# Designing a minibinder against an FeS cluster biogenesis protein

The chemical problem at this site is to cover a mixed surface. Hydrophobic side chains from a helix and nearby strands sit beside charged groups, an aromatic loop and exposed backbone, and a binder must bury the greasy parts without stranding the polar ones.

The target is an FeS cluster biogenesis domain-containing protein from Methanocella. All structures and effects described here are a structural model's predictions, plausible but untested.

Target sequence: MKVTDKAAEQLKTLLDKEQKKDSLIRIYFAGYSCSGPQYAPALDMEKKEEDVVTNMNGINVVYDRNLEKDLELFELDYIQTPYGEGFIVRNPSASCGSDCSGCH

Starting binder, with three helices and 92 residues: NRESKDRVSQLRLQLKLYMLFGPPYPEEPDEEILDRAEKALKARHKTSMKVIKEYKKKDPEDPKEYREIAKEIDKMFKKRYRKIKKVRKKLQ

Predicted complex (target, then binder):
């Protein structure tokens, strides 16, 4: 899993405002959509026994080790448009395969 | 008190991050994409207010701090809602 420069910048700004630079950002399973499994970031203050913790682009990322293979090719990104902005956890490689949801 | 301040700060960050999570935002939206963005924003706002109410009930020591978090989240909602409405108007 990767954290983009844009996502890292936005997270650091958010954490710095609350003086919580050392916070853990958990990536968790947020349910299914028509595009498949969805993941989301959340603030977490404590590591659990079965968690993986790694620093990615200056962000302390944590997730359940059972998700490690599922998240392998995913990235945490921040998207900005005139009508909305926000964090997204996505697999940038999944958009163009024969089984890509965009082909249906 | 220190525990209460940490709980409030943690909740503020959690809800701000939660409000910033949304669906993919293609550069060229249509009405369906704008409807989904609005629906997601409204749902996250509703859930955030519900969570604040629950924390306020369980931790009555600092009711002012929970009111301030609600104001911040409401401000985030209103700003984003206005952006959606502005873009929808351009499509019409």
């Amino acid at each position: 899993m990767k954290v983009t420069d844009k996502a890292a910048e936005q997270l650091k700004t958010l954490l710095d405002k609350e003086q919580k630079k050392d916070s853990l950002i958990r990536i968790y399973f947020a349910g299914y959509s028509c595009s498949g499994p969805q993941y989301a970031p959340a603030l977490d203050m404590e590591k659990k026994e079965e968690d993986v913790v790694t620093n990615m682009n200056g962000i302390n990322v944590v997730y359940d080790r059972n998700l490690e293979k599922d998240l392998e090719l995913f990235e945490l990104d921040y998207i900005q448009t005139p009508y909305g902005e926000g964090f997204i956890v996505r697999n940038p490689s999944a958009s163009c395969g024969s089984d890509c949801s965009g082909c249906h | 008190n220190r525990e209460s301040k940490d709980r409030v700060s943690q909740l503020r960050l959690q809800l701000k991050l939660y409000m910033l999570f949304g669906p993919p935002y293609p550069e060229e939206p249509d009405e369906e994409i704008l409807d989904r963005a609005e629906k997601a924003l409204k749902a996250r706002h509703k859930t955030s207010m519900k969570v604040i109410k629950e924390y306020k009930k369980k931790d009555p020591e600092d009711p002012k701090e929970y009111r301030e978090i609600a104001k911040e989240i409401d401000k985030m909602f209103k700003k984003r809602y206005r952006k959606i409405k502005k873009v929808r108007k351009k499509l019409q």

Each candidate changes the baseline, the best design so far, and is compared with it. Residues belong to the binder unless marked as the target's.

## Helix 1 and the adjoining loop

The first candidate combines L13N, Q14R and I84L. L13 nestles among target L14, L15, E18, K20 and L43, Q14 hydrogen-bonds to the target L43 backbone, and I84 grazes target Y83. In silico, these changes should sharply lower affinity. N13 reaches only target L15 and R14 loses the hydrogen bond, although L84 meets target Y83. A small amide probably leaves the hydrophobic patch underfilled. The baseline stays.

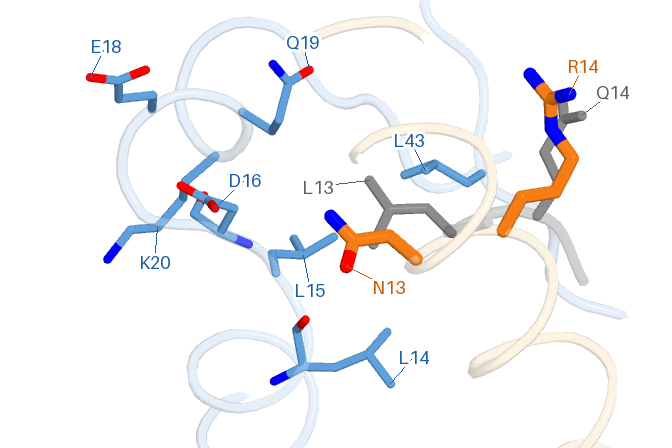
L13N and Q14R near target L14, L15, E18 and L43, with old side chains gray, new ones orange and target residues blue. Throughout, dashed lines are the polar contacts of just the one model drawn; the description keeps to bonds found in a majority of the models.

Next come L13I, at the same patch, and P26E, replacing a proline whose backbone hydrogen-bonds to target Y83. This mutant's predicted binding is enhanced, and it becomes the baseline. I13 keeps all of leucine's neighbors, while E26 trades the hydrogen bond for a salt bridge with target R90. Either the branched shape or the new charge pair could be responsible.

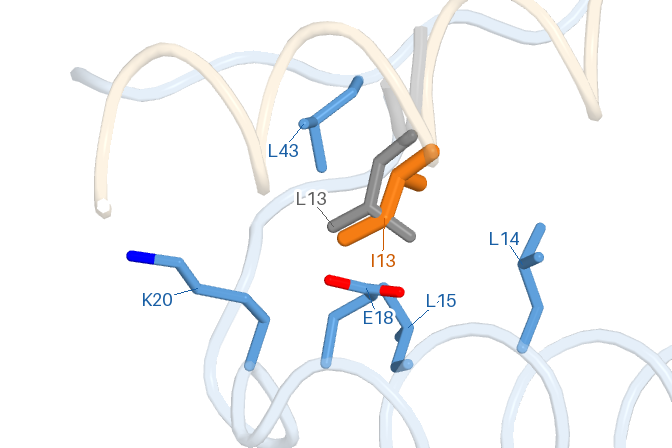
L13I among target L14, L15, E18, K20 and L43.

G22L, E26P and K83M follow. G22 hardly meets target F87, E26 pairs with target R90, and K83 lies against target Y83 while pairing with target E85. With these changes in place, predicted binding rises, and all three carry forward. The binder shifts: L22 covers target G84, E85 and G86 and makes a backbone hydrogen bond with target F87. P26 regains its bond, M83 meets target G84, and K79 now pairs with target E85. Leucine plausibly helps by covering a glycine-rich strand, where few side chains stand in the way.

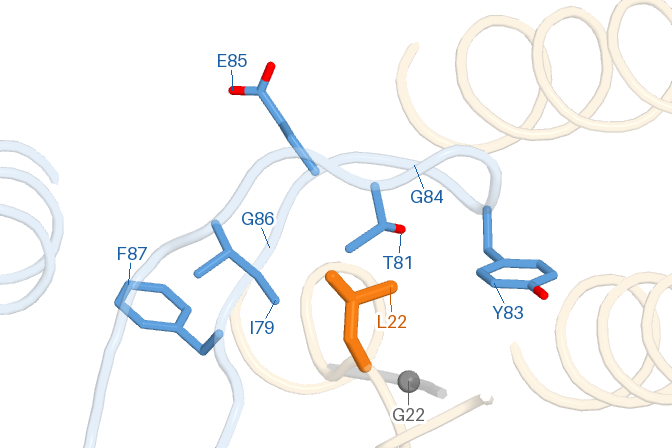
G22L beside target G84, E85, G86 and F87.

## Around target L43 and E85

Q10S and I13W alter the glutamine lying on target L43 and M45 and the isoleucine in the hydrophobic patch. Following these changes, the modelled complex is much less stable. S10 keeps only glancing contact. W13 reaches target I25 and hydrogen-bonds to target S23, but abandons target L14 and L43, suggesting that the indole is too large for isoleucine's seat.

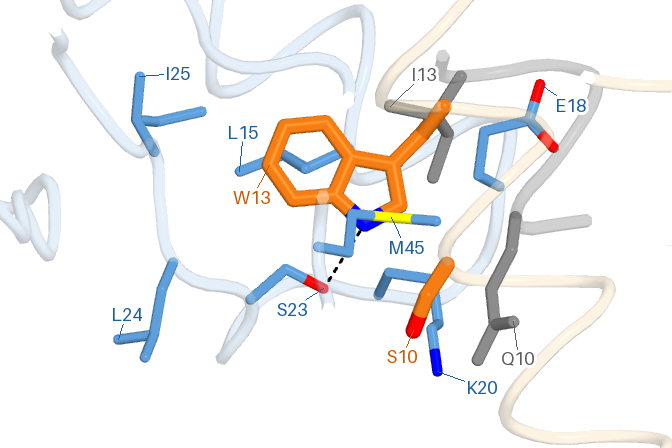
I13W and Q10S near target L15, S23, I25 and M45.

The next candidate carries D6W, L22M and I84W. D6 pairs with target K20, L22 covers the glycine-rich strand, and I84 brushes target P82 and Y83. Here the changes lower predicted binding. M22 keeps leucine's contacts, W6 meets target M45 and W84 meets target Y83. The salt bridges from D6 and K79 disappear, perhaps costing more than the tryptophans supply.

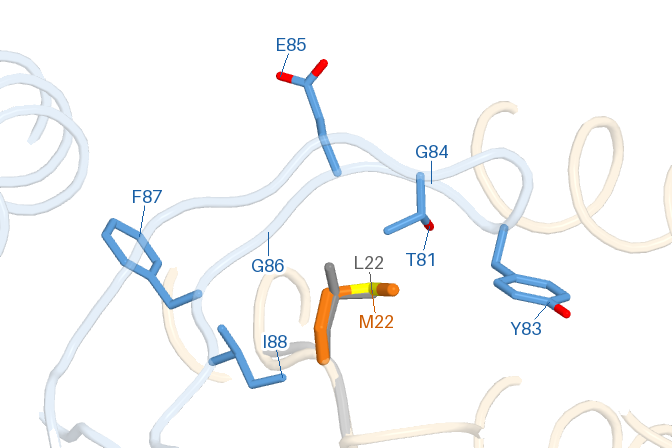
L22M along target G84, E85, G86 and F87.

Q10M and I13V revisit the two side chains that share target L43. In silico, the pair should not appreciably alter affinity, so the baseline stays. M10 adds contact with target K20, while V13 holds target L14, E18 and L43 but releases target L15 and K20. Valine seems tolerable, though methionine may be compensating.

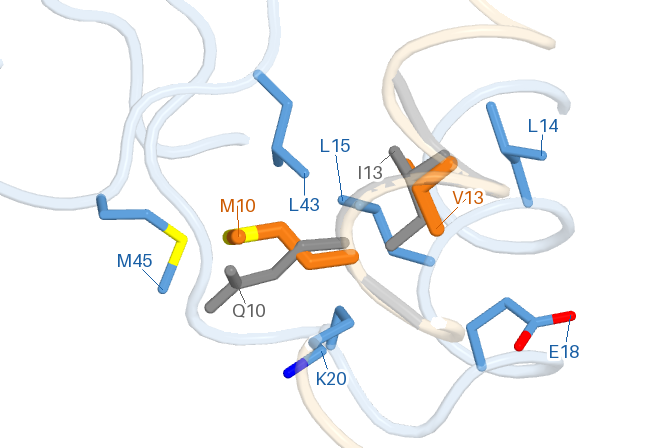
I13V and Q10M near target L14, E18, K20, L43 and M45.

Q10N and I13W alter the same pair, now alongside R80F. R80 lies against target Y83 and G84 and hydrogen-bonds to the target E85 backbone. This mutant's predicted binding is greatly diminished. The model cannot place the binder reliably, so there are no new contacts to read. Tryptophan again may crowd the patch, and a phenylalanine side chain cannot make arginine's hydrogen bond.

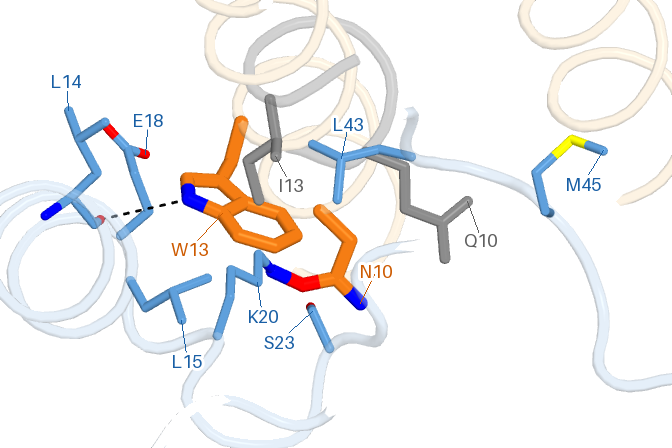
I13W and Q10N with target L14, L15, E18 and L43.

## The loop and the rim

P24V replaces a proline that skims target S35, Q38 and I88, and R80E reverses the charge beside the target E85 backbone. With both in place, predicted binding stays about level, and neither is kept. V24 sits more firmly on those neighbors and makes backbone hydrogen bonds to target S35 and Q38, with no evident net gain. E80 retains the bond to target E85 and the contact with target G84, so positive charge appears dispensable there.

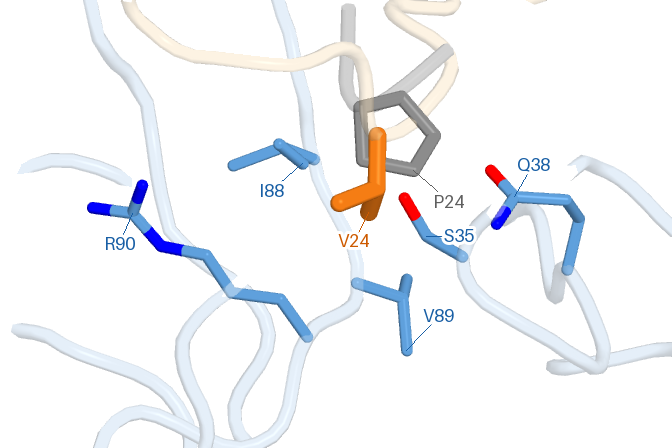
P24V beside target S35, Q38 and I88.

Q14D and R36E both introduce acids. Q14 now simply rests on target L43, and R36 has no lasting target contact. Following these changes, the modelled complex is less stable. D14 hydrogen-bonds to the target L43 backbone, and E36 remains unengaged. Elsewhere, K79 loses target E85 and R80 loses target G84, which may outweigh the new bond.

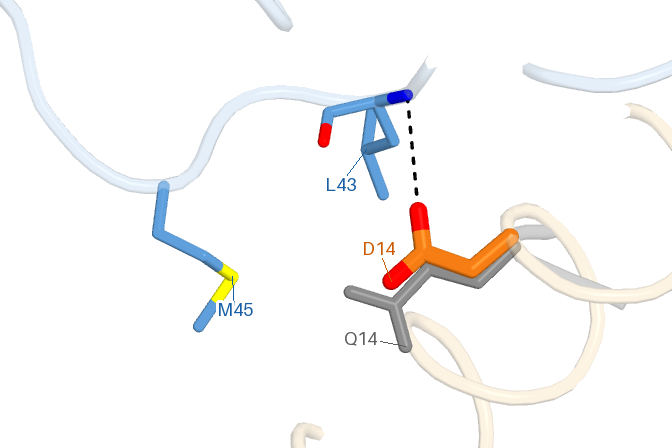
Q14D near target L43 and M45.

P26H and E28N alter the proline bonded to target Y83 and a glutamate that only grazes it. Here the changes keep predicted binding roughly steady, and the baseline stays. H26 preserves the backbone bond and reaches target C100, while N28 makes no persistent contact. The bond evidently does not require a proline ring.

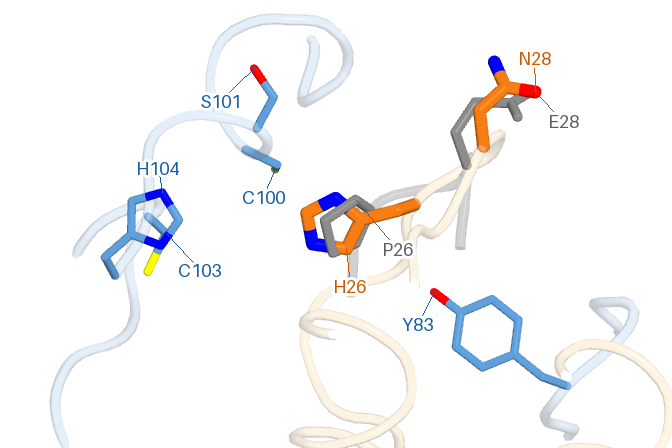
P26H and E28N with target Y83, C100 and H104.

E28N returns with A37E, which replaces an alanine lying against target Y83. In silico, this pair should lower affinity. Neither new residue holds the target, I33 leaves target Y83, and the K79 salt bridge breaks. Since E28N was tolerated alongside P26H, suspicion falls on placing a larger, charged side chain beside the aromatic ring.

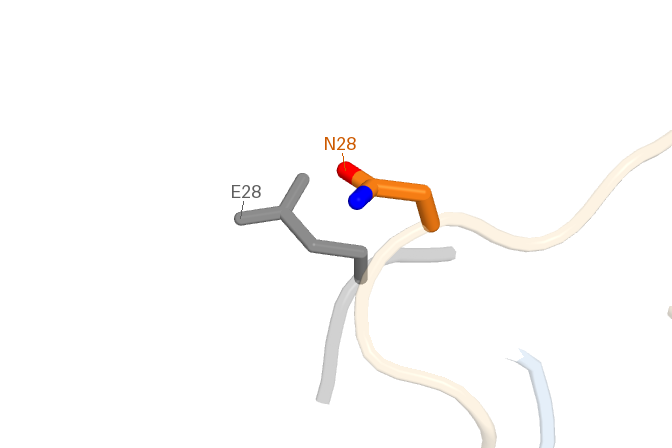
E28N, with no target residue near enough to be drawn.

## Target F87 and the G84 turn

The next changes are L17M, Y25F and R80Q. L17 sits among target L14, A42, L43 and F87, Y25 touches target Y83, and R80 holds target Y83, G84 and the E85 backbone. This mutant's predicted binding is strongly diminished. M17 extends toward target L11, I25 and P41 but leaves target L14 and F87. F25 keeps its contact, and Q80 keeps only the hydrogen bond. Poorer fit at either 17 or 80 could explain the loss.

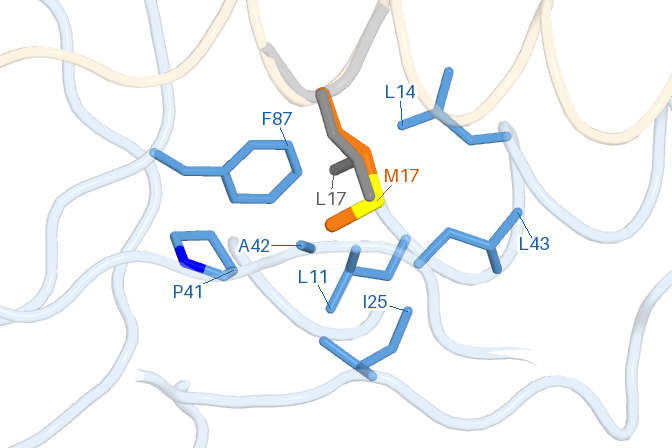
L17M among target L11, I25, P41, L43 and F87.

Q14V and L17G shrink a glutamine resting on target L43 and the leucine spanning target L14 and F87. With both in place, predicted binding falls steeply. V14 and G17 scarcely reach target L43. Glycine probably leaves a cavity and may also loosen the helix.

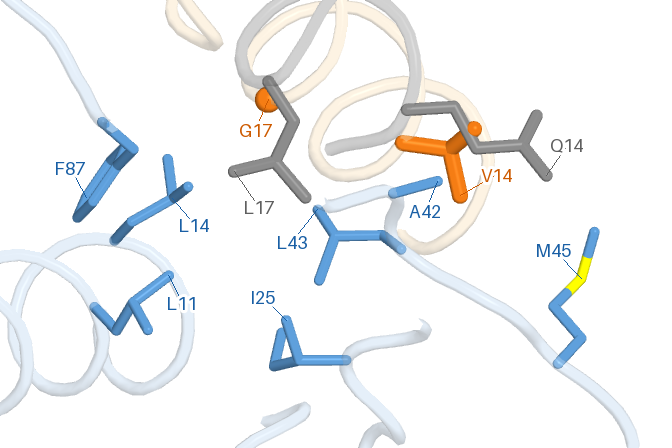
L17G and Q14V near target L14, A42, L43 and F87.

E28S alters the glutamate grazing target Y83, while R80V removes the arginine at the target's G84 turn. Following these changes, the modelled complex is far less stable. S28 remains marginal. V80 hardly reaches the turn and makes no hydrogen bond, and K79 loses its salt bridge. A short, nonpolar side chain seems ill suited to this exposed backbone.

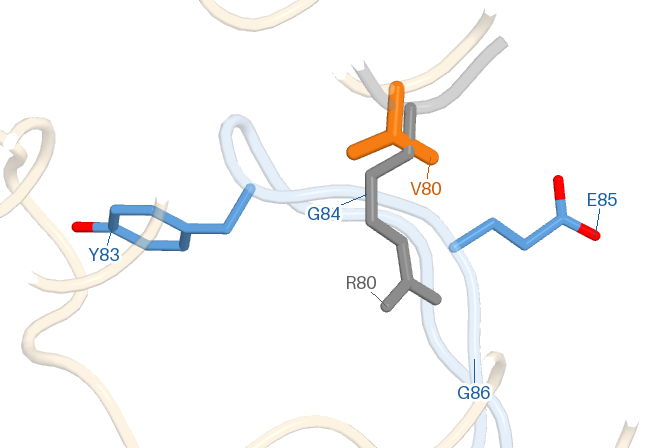
R80V facing target Y83, G84, E85 and G86.

K64D and R80N replace a lysine with no regular target contact and that same arginine. Here the changes raise predicted binding, and both enter the baseline. D64 stays off the interface. N80 releases target Y83 but keeps target G84 and the bond to the target E85 backbone. A compact amide may make that bond with less flexibility to lose, though the contacts do not explain the gain and K64D may contribute.

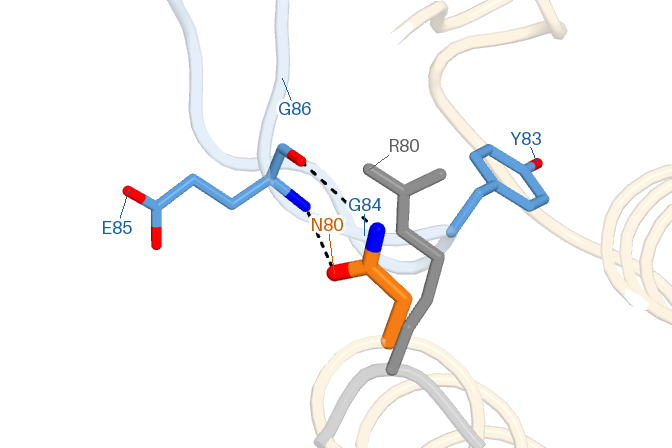
R80N facing target Y83, G84, E85 and G86.

## The end of helix 1 and the target strand

L17P and R36F replace the leucine against target L14, A42 and F87 and an arginine that skims target C100 and H104. In silico, the pair should greatly lower affinity. No dependable binding arrangement emerges. Proline lacks the backbone NH a helix needs, so it probably distorts helix 1 as well as removing leucine's contacts.

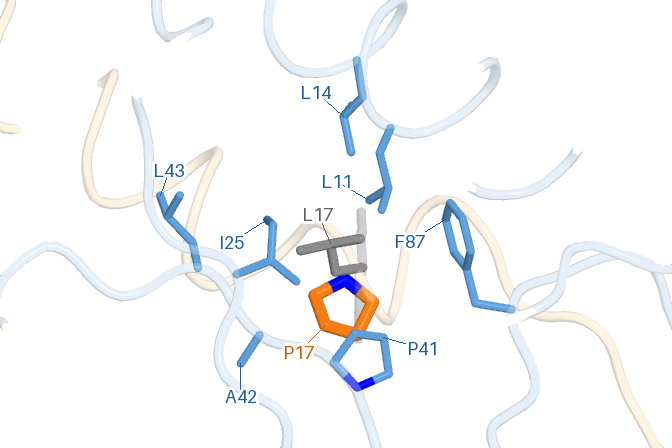
L17P, laid onto the baseline's pose, near target L14, A42 and F87.

L22A shortens the leucine covering target G84 through G86, and E27M replaces a glutamate brushing target P82 and Y83. This mutant's predicted binding is diminished. A22 keeps the backbone bond to target F87 and touches target I79 and G86, but uncovers target G84 and E85. M27 meets target T81 and P82, apparently without making up the loss.

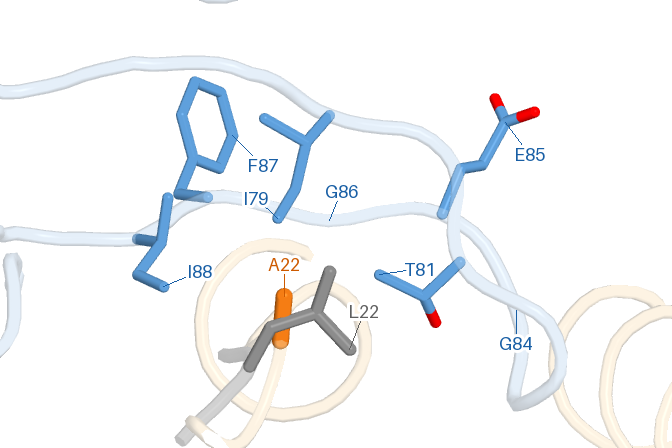
L22A near target I79, G84, E85, G86 and F87.

Another candidate combines L20I, R36M and I84L. L20 lies on target G86 and F87 and bonds backbone to backbone with the latter, R36 skims target C100 and H104, and I84 touches target Y83. With these changes in place, predicted binding falls sharply. I20 keeps its hold on target F87 but loses target G86, M36 is unengaged, and L84 still meets target Y83. P29 and A37 also lose their contacts with that target loop. Isoleucine's branching may unsettle the helix end, but these modest shifts do not fully explain the drop.

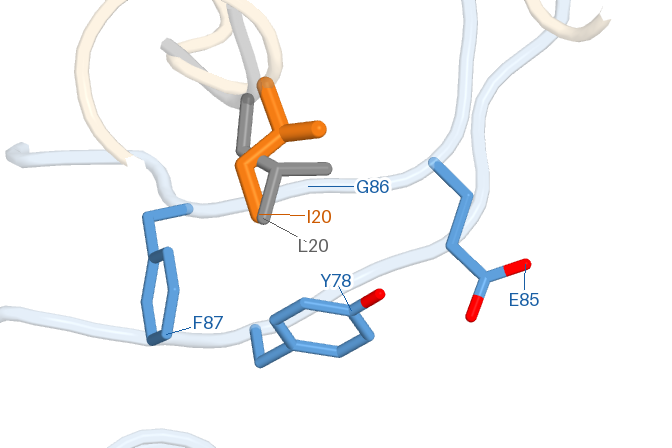
L20I beside target E85, G86 and F87.

## The whole interface

The best design is the baseline established by K64D and R80N, which also carries L13I, G22L and K83M. It is predicted to bind far better than the start, with a confidently modelled interface.

Its sequence: NRESKDRVSQLRIQLKLYMLFLPPYPEEPDEEILDRAEKALKARHKTSMKVIKEYKKKDPEDPDEYREIAKEIDKMFKKNYRMIKKVRKKLQ

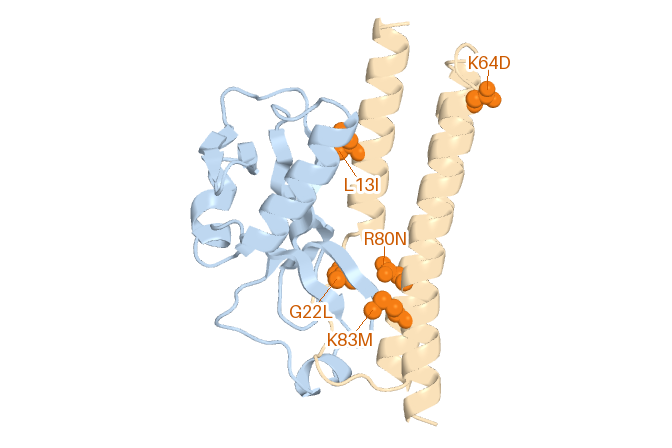
The final complex, with the target pale blue, the binder pale orange and side chains that differ from the start as orange spheres.

Because changes came in groups, individual preferences remain inferences. Along helix 1, the predictions favor medium aliphatic side chains: isoleucine at 13 against target L14, L15 and L43, and leucine at 17 between target L14 and F87. Leucines at 20 and 22 cover the glycine-rich strand while their backbones bond to target F87. Around target Y83, the favored design keeps P26's backbone bond and a nonpolar lining that includes I33, L34, A37 and I84.

Position 80 appears to need a polar side chain that both touches target G84 and bonds to the target E85 backbone, as asparagine does. Salt bridges border the interface, joining D6 to target K20, R12 to target E18, and K79 to target E85, a pairing lost in several weaker candidates.

The predictions disfavor asparagine or tryptophan at 13, replacing leucine at 17, trimming 22 to alanine, an acid at 37 and nonpolar side chains at 80. Extra contacts at the rim bring no clear predicted benefit, so the fit of these central positions comes first.